# Changing an antibody against chorismate mutase

The antibody Fv described here covers a largely nonpolar, helical patch of its target, rich in alanine and leucine and bordered by lysine and arginine. The target is a chorismate mutase from unclassified Elusimicrobiota, possibly one domain of it.

Target sequence: MTDELRAARKKIDALDRRLAALLGRRFALAAPLAGLKKKVSDPARERQVLANARGHAGGKIYAAGVTAVFKEIIKQSKRLQR

Starting antibody: VH: QVQLKESGPGLVAPSQSLSITCTVSGFPLAISAMNWVRQPPGKGLEWLGMIMGEEFINYNSALKSRLSISKDNSKSQVFLKMNSLHTDDTARYYCARLGKKGEMYWGQGTTLTVSS VL: DIQMTQSPASLSASVGETVTITCRASGNINKNLAWYQQKQGKSPQLLVYYASNLADGVPSRFSGSGSGTQYSLKINSLQPEDFGSYYCQHISLSSSTFGGGTKLEIK

A model of the two together, with the target as the first chain:
């Protein structure tokens, strides 16, 4: 039981490392876009990003959680652009 | 203070390769778009390429086969490599940071002479 | 890729005159255009961004205008310090292009 919990947590740590790296890459790409274009905020694009994330959630049970996380990703990305 | 400083070999023979380093400070390189631009003596400005993010790189299509841009965020450095140099590659080479309003912040540039 | 045609290539004018420099893009660039001034031996300095916005510290005698494929830089009442070279620039995700430049000389 304790060993199985420890093994599961190691797998979660590996996933978290990959998630953090992907977020860093996303932030590094999105931040300089402010200089290539007019507006930091694009509500139509943001809605599309959220819809895509919801569609990629891998199940209806995850959709709300994935959407909430992507809302925060967009918020933090926009702060880097300002 | 935003600072960009280019350093390179100054003089190189034809057919050799160029390496120029841009050392930056006063802004977060990891989230910046960095550009290379050159200017032959008495001539206009020519964009060479841009790097942003980890590996998003685009080059001037006429020069793409000879160019390589890379960076090291931990050293605050951006690198330009150009192979198979010609005398026509004689120019002042600039690195420049793309600003949030589409403006460019330029280094002072470094002169490369390609001569036998 | 977008090509930028800047005209004139050179221009002679007197202090106090008004001059206009133009850039034509080969396709719509949606005002993603900047203007630079370059003094001999110096790095280019930003004058105008997003077609019409003056950069900080730039005198109000400079103005930019245009949309679509055609853009202009106007310099009212030329001063001695305005002589030098001028460039337009378009930049995008895929590429950037400078106009060929305009050398503004004192008559």
């Amino acid at each position: 039981m304790t060993d199985e919990l420890r093994a599961a947590r190691k797998k979660i740590d590996a996933l978290d490392r990959r998630l953090a790296a992907l977020l860093g890459r996303r932030f590094a790409l999105a931040a300089p876009l402010a200089g290539l274009k007019k507006k930091v905020s694009d509500p139509a694009r943001e809605r599309q990003v959220l819809a895509n994330a919801r569609g990629h959630a891998g199940g209806k049970i995850y959709a709300a959680g994935v959407t909430a996380v992507f809302k925060e990703i967009i918020k933090q990305s926009k702060r880097l652009q300002r | 203070q935003v600072q960009l400083k280019e350093s390179g070999p100054g003089l190189v023979a034809p057919s050799q390769s160029l390496s120029i380093t841009c050392t930056v400070s006063g802004f977060p390189l990891a989230i910046s778009a960095m550009n290379w631009v050159r200017q032959p003596p008495g001539k206009g400005l020519e964009w060479l390429g841009m790097i942003m993010g980890e590996e998003f790189i685009n080059y001037n299509s006429a020069l793409k086969s000879r160019l390589s841009i890379s960076k090291d965020n931990s050293k605050s450095q951006v690198f330009l490599k150009m192979n198979s140099l010609h005398t026509d590659d004689t120019a002042r080479y600039y690195c420049a940071r793309l600003g949030k309003k589409g403006e460019m912040y330029w280094g002072q540039g470094t002169t490369l002479t390609v001569s036998s | 890729d977008i090509q930028m045609t800047q005209s004139p290539a050179s221009l002679s004018a007197s202090v106090g005159e008004t001059v206009t420099i133009t850039c034509r893009a080969s396709g719509n660039i949606n005002k993603n255009l900047a203007w630079y001034q370059q003094k001999q031996g110096k790095s280019p300095q930003l004058l105008v961004y997003y077609a019409s916005n003056l950069a900080d510290g730039v005198p109000s005698r400079f103005s930019g205008s245009g949309s679509g494929t055609q853009y202009s830089l106007k310099i009212n009442s030329l001063q001695p310090e305005d002589f030098g070279s001028y460039y337009c620039q378009h930049i995008s995700l895929s590429s950037s292009t400078f106009g060929g430049g305009t050398k503004l000389e004192i008559k």

All structures and outcomes here are computed predictions, not laboratory measurements. Residues are numbered sequentially along each chain, not by an antibody scheme. Each variant is made from, and compared with, the best design so far, called the baseline.

## Heavy-chain G to S at position 53 and L to I at position 98

What do two modest changes in CDR-H2 and CDR-H3 do?

Predicted binding is greatly reduced, and both are dropped. In the baseline, heavy-chain G53 grazes target A28 and L29, while heavy-chain L98 rests on target G35 and L36. Isoleucine branches nearer the backbone and may fit less well, but the variant has no reliable pose to confirm this.

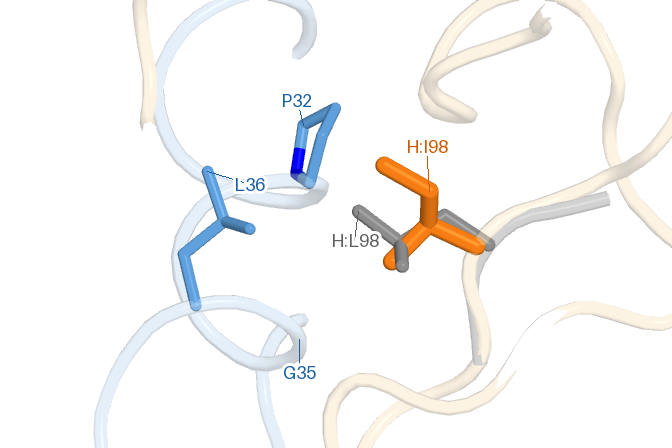
Heavy-chain L to I at position 98, with the old side chain gray, the new one orange, and target P32, G35 and L36 blue. Each close-up shows one of several predicted models, with close polar atoms joined by dashes; some don't hold up in repeat predictions, and the text doesn't count them.

## Heavy-chain M to I at position 52 and light-chain N to D at position 30

How does a shorter hydrophobic side chain fare alongside a new acid?

The pair is predicted to be neutral, and the baseline stays. Heavy-chain M52 lies against target L29, P32 and L33; isoleucine keeps the first two but loses L33. Light-chain position 30, in CDR-L1, makes no lasting contact either way.

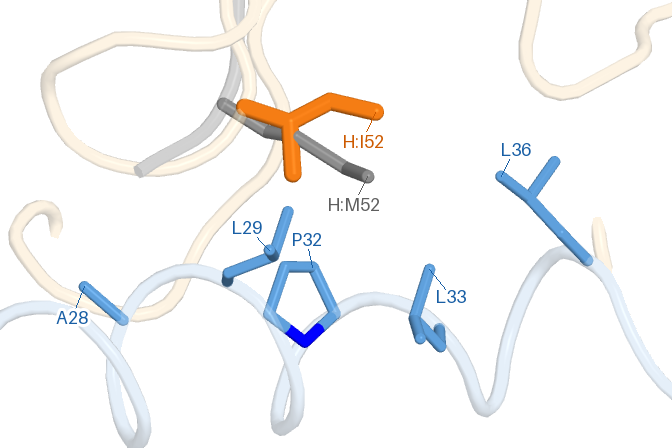
Heavy-chain M to I at position 52, with target A28, L29, P32, L33 and L36.

## Heavy-chain L to Y at position 98 and light-chain I to L at position 91

What happens when CDR-H3 and CDR-L3 change together?

Predicted binding is reduced, so neither change is kept. Both original residues press against target L36. Tyrosine's large ring may crowd this shared site, though the variant cannot be placed with confidence.

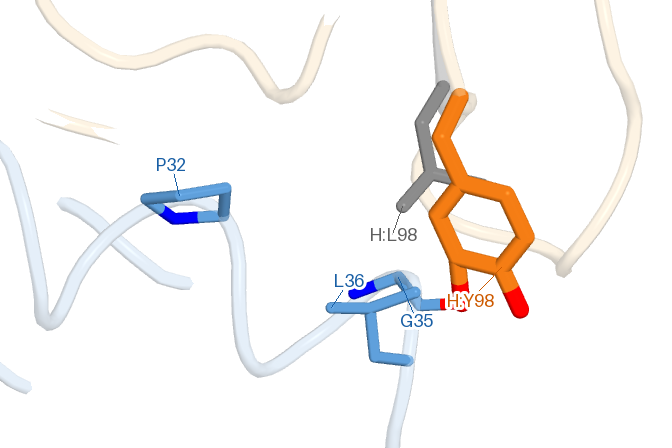
Heavy-chain L to Y at position 98, with target P32, G35 and L36.

## Light-chain Y to E at position 50 and I to F at position 91

What comes of removing one aromatic ring and adding another?

This is predicted to be deleterious and is set aside. Light-chain Y50, in CDR-L2, lies against target K38, and light-chain I91 against target L36. Glutamate could pair with lysine, but it gives up the ring's packing surface, while phenylalanine needs more room than isoleucine. Without a dependable pose, either could be responsible.

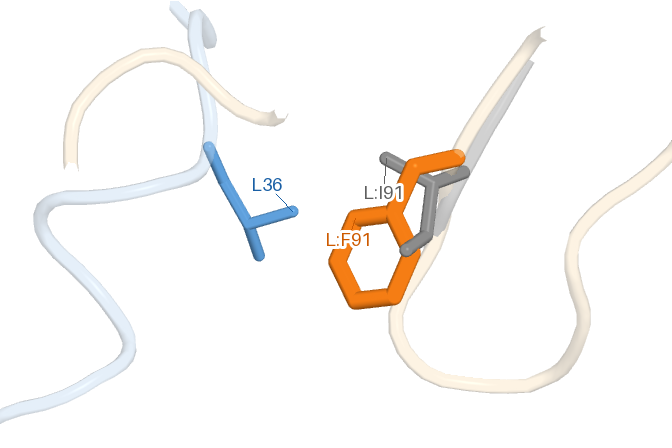
Light-chain I to F at position 91, with target L36.

## Heavy-chain M to I at position 52 and G to A at position 99

How does the earlier isoleucine behave with a new alanine in CDR-H3?

The variant has reduced predicted binding and is discarded. Its pose is uncertain. Shortening heavy-chain M52 over target L29, P32 and L33 is tolerated in the earlier pairing, so suspicion falls on replacing heavy-chain G99. That glycine only brushes target G35, which does not explain the loss.

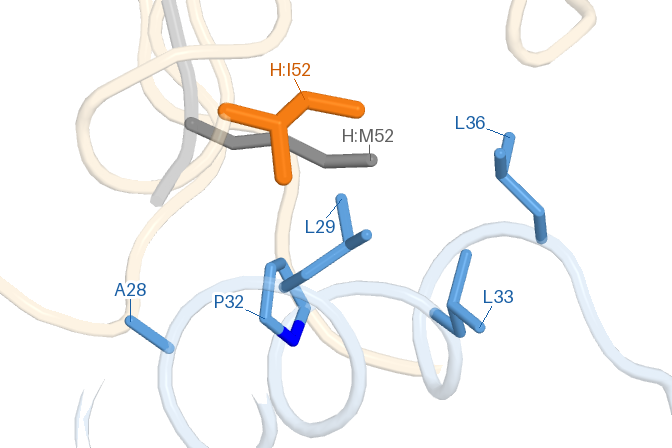
Heavy-chain M to I at position 52, near target L29, P32 and L33.

## Heavy-chain A to Y at position 33 and L to T at position 98

What if one side chain grows while another shrinks?

Predicted binding is sharply reduced, and the baseline stands. Heavy-chain A33, in CDR-H1, sits on target P32, where tyrosine may fit poorly. Threonine offers target G35 and L36 less nonpolar surface than leucine does. Both explanations are tentative, since no trustworthy pose emerges.

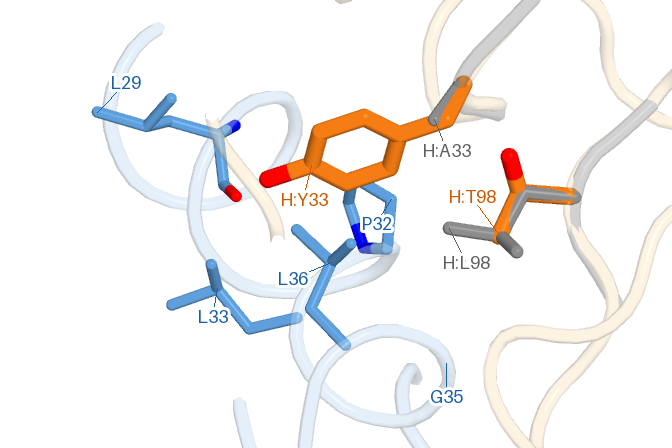
Heavy-chain A to Y at position 33 and L to T at position 98, overlaid on the baseline pose with target P32, G35 and L36.

## Heavy-chain G to R at position 99 and light-chain N to Y at position 32

What do two larger side chains bring?

Predicted binding is essentially unchanged, so neither is adopted. Light-chain N32 has no stable contact, whereas tyrosine leans on target L36 and K37 and hydrogen-bonds to the target backbone from L36 to K38. Heavy-chain R99, like glycine, only skims target G35.

Heavy-chain K101 and G102 also gain backbone hydrogen bonds with target A34 and G35, respectively. However, heavy-chain A33 loses its packing with target P32, as does heavy-chain K100 with target R82. The gains and losses may cancel.

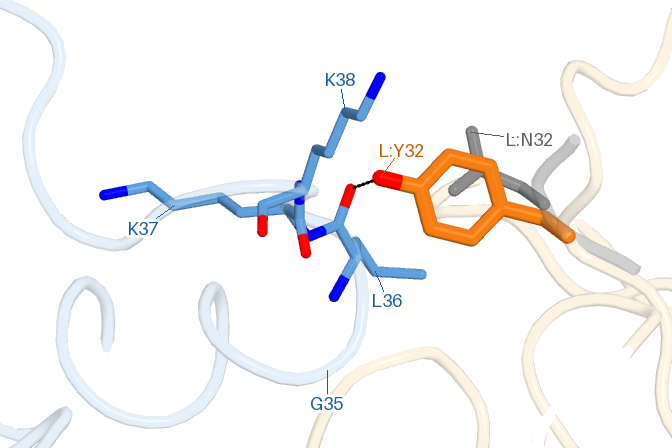
Light-chain N to Y at position 32, with target G35, L36, K37 and K38.

## Heavy-chain G to S at position 53 and light-chain S to D at position 92

How does the CDR-H2 serine fare with a different partner?

The combination is predicted to be neutral and is not retained. Heavy-chain S53 settles against target A28 and L29, which glycine only grazes. Light-chain position 92 stays at the fringe of target L36. Since serine is tolerated here, the first variant's large loss more likely involves heavy-chain I98.

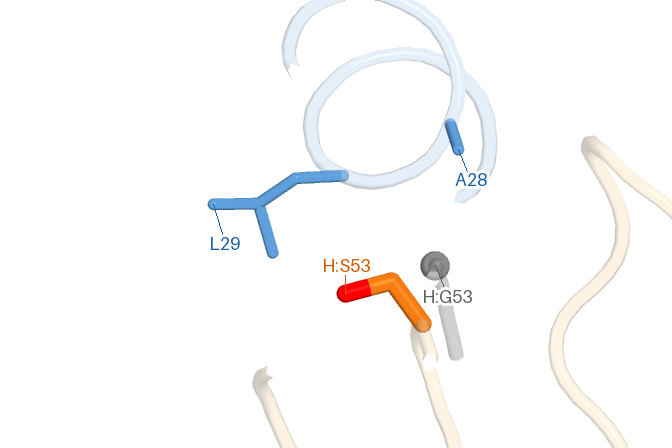
Heavy-chain G to S at position 53, with target A28 and L29.

## Heavy-chain M to I at position 52 and light-chain N to R at position 32

What follows from pairing this isoleucine with an arginine in CDR-L1?

Predicted binding is about unchanged, and the baseline remains. Heavy-chain I52 again holds target L29 and P32 but gives up L33. Light-chain R32 reaches farther than asparagine, yet only just meets target L36.

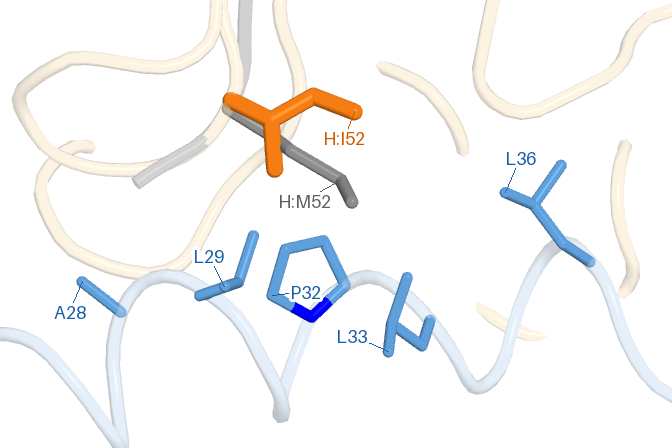
Heavy-chain M to I at position 52, beside target L29, P32 and L33.

## Heavy-chain L to Y at position 98 and K to P at position 101

How does CDR-H3 respond to tyrosine and proline?

The changes are predicted to be deleterious and are dropped. Heavy-chain L98 normally covers target G35 and L36, while heavy-chain K101 scarcely reaches G35. The variant has no clear pose. Proline may constrain the loop, but a second loss with heavy-chain Y98 suggests that leucine suits the site better.

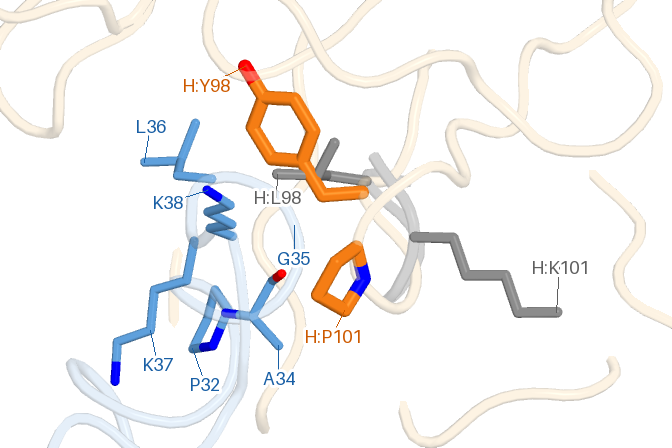
Heavy-chain L to Y at position 98 and K to P at position 101, with target P32 and A34 through K38.

## Heavy-chain A to T at position 33 and light-chain Y to F at position 50

What happens when one site gains a hydroxyl and another loses one?

Predicted binding is greatly reduced, and neither change survives. The originals meet target P32 and K38, respectively. Threonine's polar, branched side chain may sit badly against proline, or the tyrosine hydroxyl may matter. The pose is too uncertain to decide.

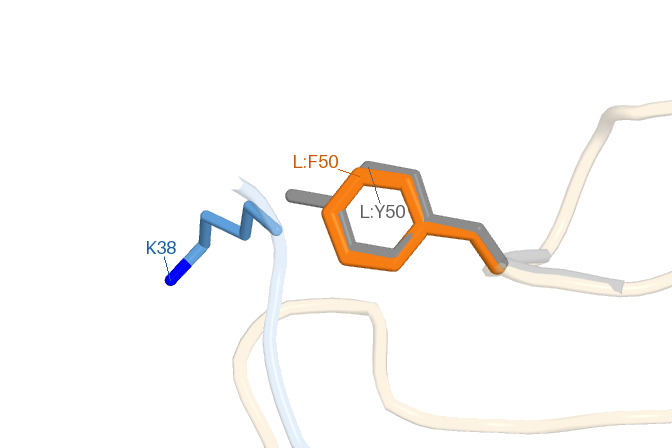
Light-chain Y to F at position 50, overlaid on the baseline pose with target K38.

## Light-chain N to R at position 32 and Y to W at position 50

What does the CDR-L1 arginine do alongside a larger ring?

Predicted binding is improved, and this variant becomes the baseline. Light-chain W50 spreads across target L36, K37 and K38, where tyrosine covers only K38. Its broad ring plausibly suits the leucine and the lysines' hydrocarbon stems. Light-chain R32 adds a hydrogen bond to the backbone of target L36, and heavy-chain K100 gains contact with target A34. Arginine's earlier neutral pairing suggests that tryptophan matters, though the two may cooperate.

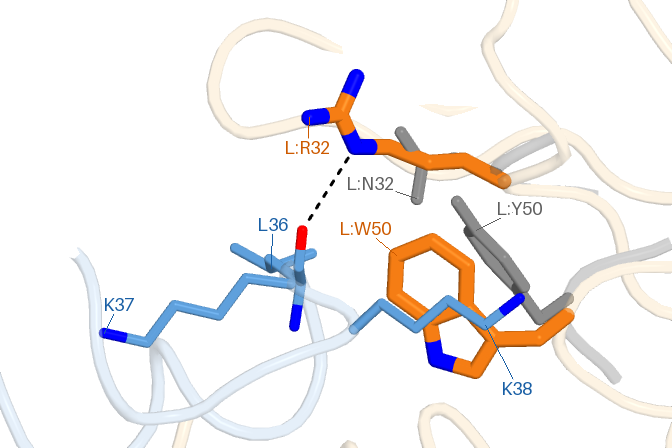
Light-chain Y to W at position 50 and N to R at position 32, with target L36, K37 and K38.

## Heavy-chain I to L at position 31 and A to M at position 33

What is the effect of reshaping two nonpolar residues in CDR-H1?

It is predicted to be beneficial, and both changes join the baseline. Heavy-chain L31 keeps isoleucine's contact with target A31 but loses target A28. Heavy-chain M33 touches target P32 more lightly than alanine does. These thinner contacts do not explain the gain, but heavy-chain E54 now lies against target R25, perhaps reflecting a favorable shift in fit.

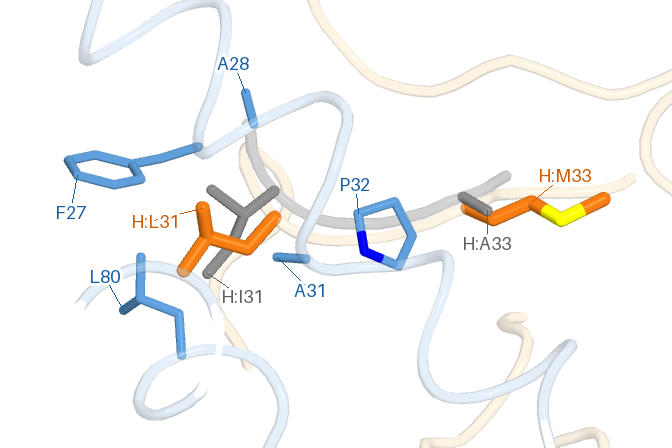
Heavy-chain I to L at position 31 and A to M at position 33, with target F27, A28, A31, P32 and L80.

## Heavy-chain E to D at position 55 and light-chain K to D at position 31

How do two aspartates fare?

Predicted binding is improved, and both are carried forward. Light-chain K31 has no persistent contact, whereas aspartate forms a salt bridge with target K38. Heavy-chain position 55 has no regular partner before or after. The charge reversal beside the target's lysines is the likelier cause, although it is not tested alone.

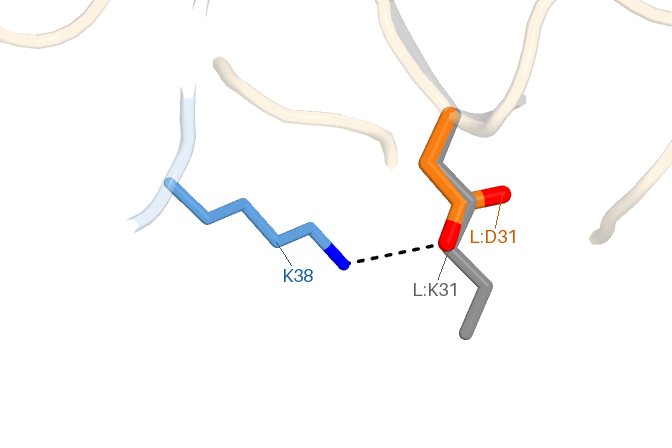
Light-chain K to D at position 31, with target K38.

## Heavy-chain M to L at position 52 and E to Q at position 54

What do two conservative changes in CDR-H2 do?

They are predicted to be deleterious, so the baseline holds. Heavy-chain L52 keeps target L29 and P32 but loses L33. Heavy-chain Q54 still lies along target R25, with a hydrogen bond replacing glutamate's salt bridge. Because isoleucine loses the same L33 contact in neutral variants, the missing charge is the more probable cause.

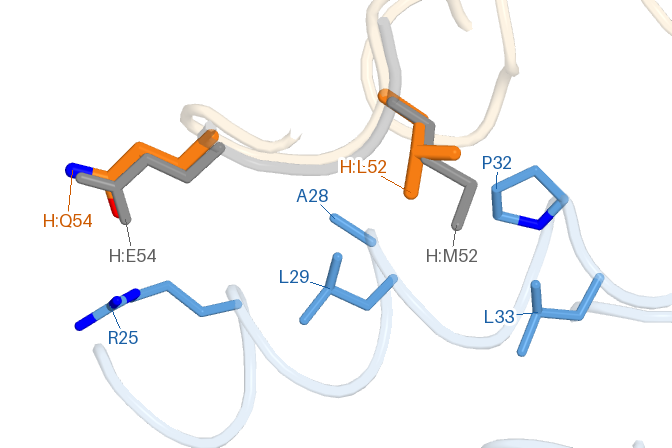
Heavy-chain M to L at position 52 and E to Q at position 54, with target R25, A28, L29, P32 and L33.

## The resulting design

Which design is best overall?

It carries heavy-chain L31, M33 and D55 with light-chain D31, R32 and W50. Its predicted binding is greatly improved over the start, with moderate confidence in the modelled interface.

Final antibody: VH: QVQLKESGPGLVAPSQSLSITCTVSGFPLALSMMNWVRQPPGKGLEWLGMIMGEDFINYNSALKSRLSISKDNSKSQVFLKMNSLHTDDTARYYCARLGKKGEMYWGQGTTLTVSS VL: DIQMTQSPASLSASVGETVTITCRASGNINDRLAWYQQKQGKSPQLLVYWASNLADGVPSRFSGSGSGTQYSLKINSLQPEDFGSYYCQHISLSSSTFGGGTKLEIK

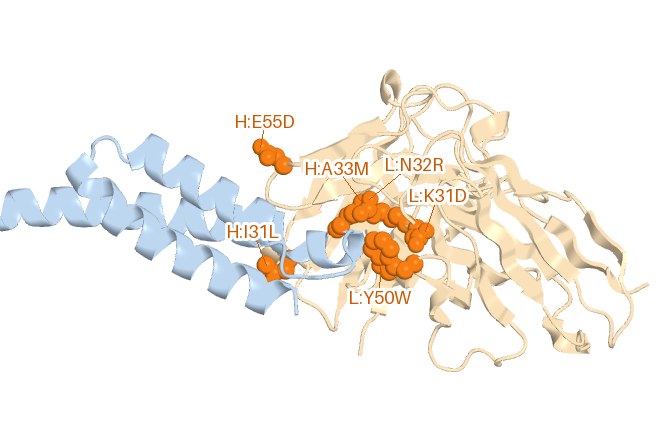
The whole final complex, with the target pale blue, the antibody pale orange, and side chains that differ from the start as orange spheres.

## What does this target want from a binder?

The predictions favor a nonpolar center. Heavy-chain L31 meets target A31, heavy-chain M52 and F56 together cover target L29, P32 and L33, and heavy-chain L98 and light-chain L93 share target L36. Along target L36 to K38, they favor a broad ring paired with a hydrogen-bond donor to the backbone, as in light-chain W50 and R32. At the basic edges they favor acids: heavy-chain E54 for target R25 and light-chain D31 for target K38.

The cautions are tentative because all changes come in pairs. Every variant replacing heavy-chain L98 or light-chain I91 has reduced predicted binding, as does the one neutralizing heavy-chain E54. At heavy-chain position 33, flexible methionine is accepted, while tyrosine and threonine accompany large predicted losses. Extra contacts alone do not ensure better predicted binding, especially when others are lost in exchange.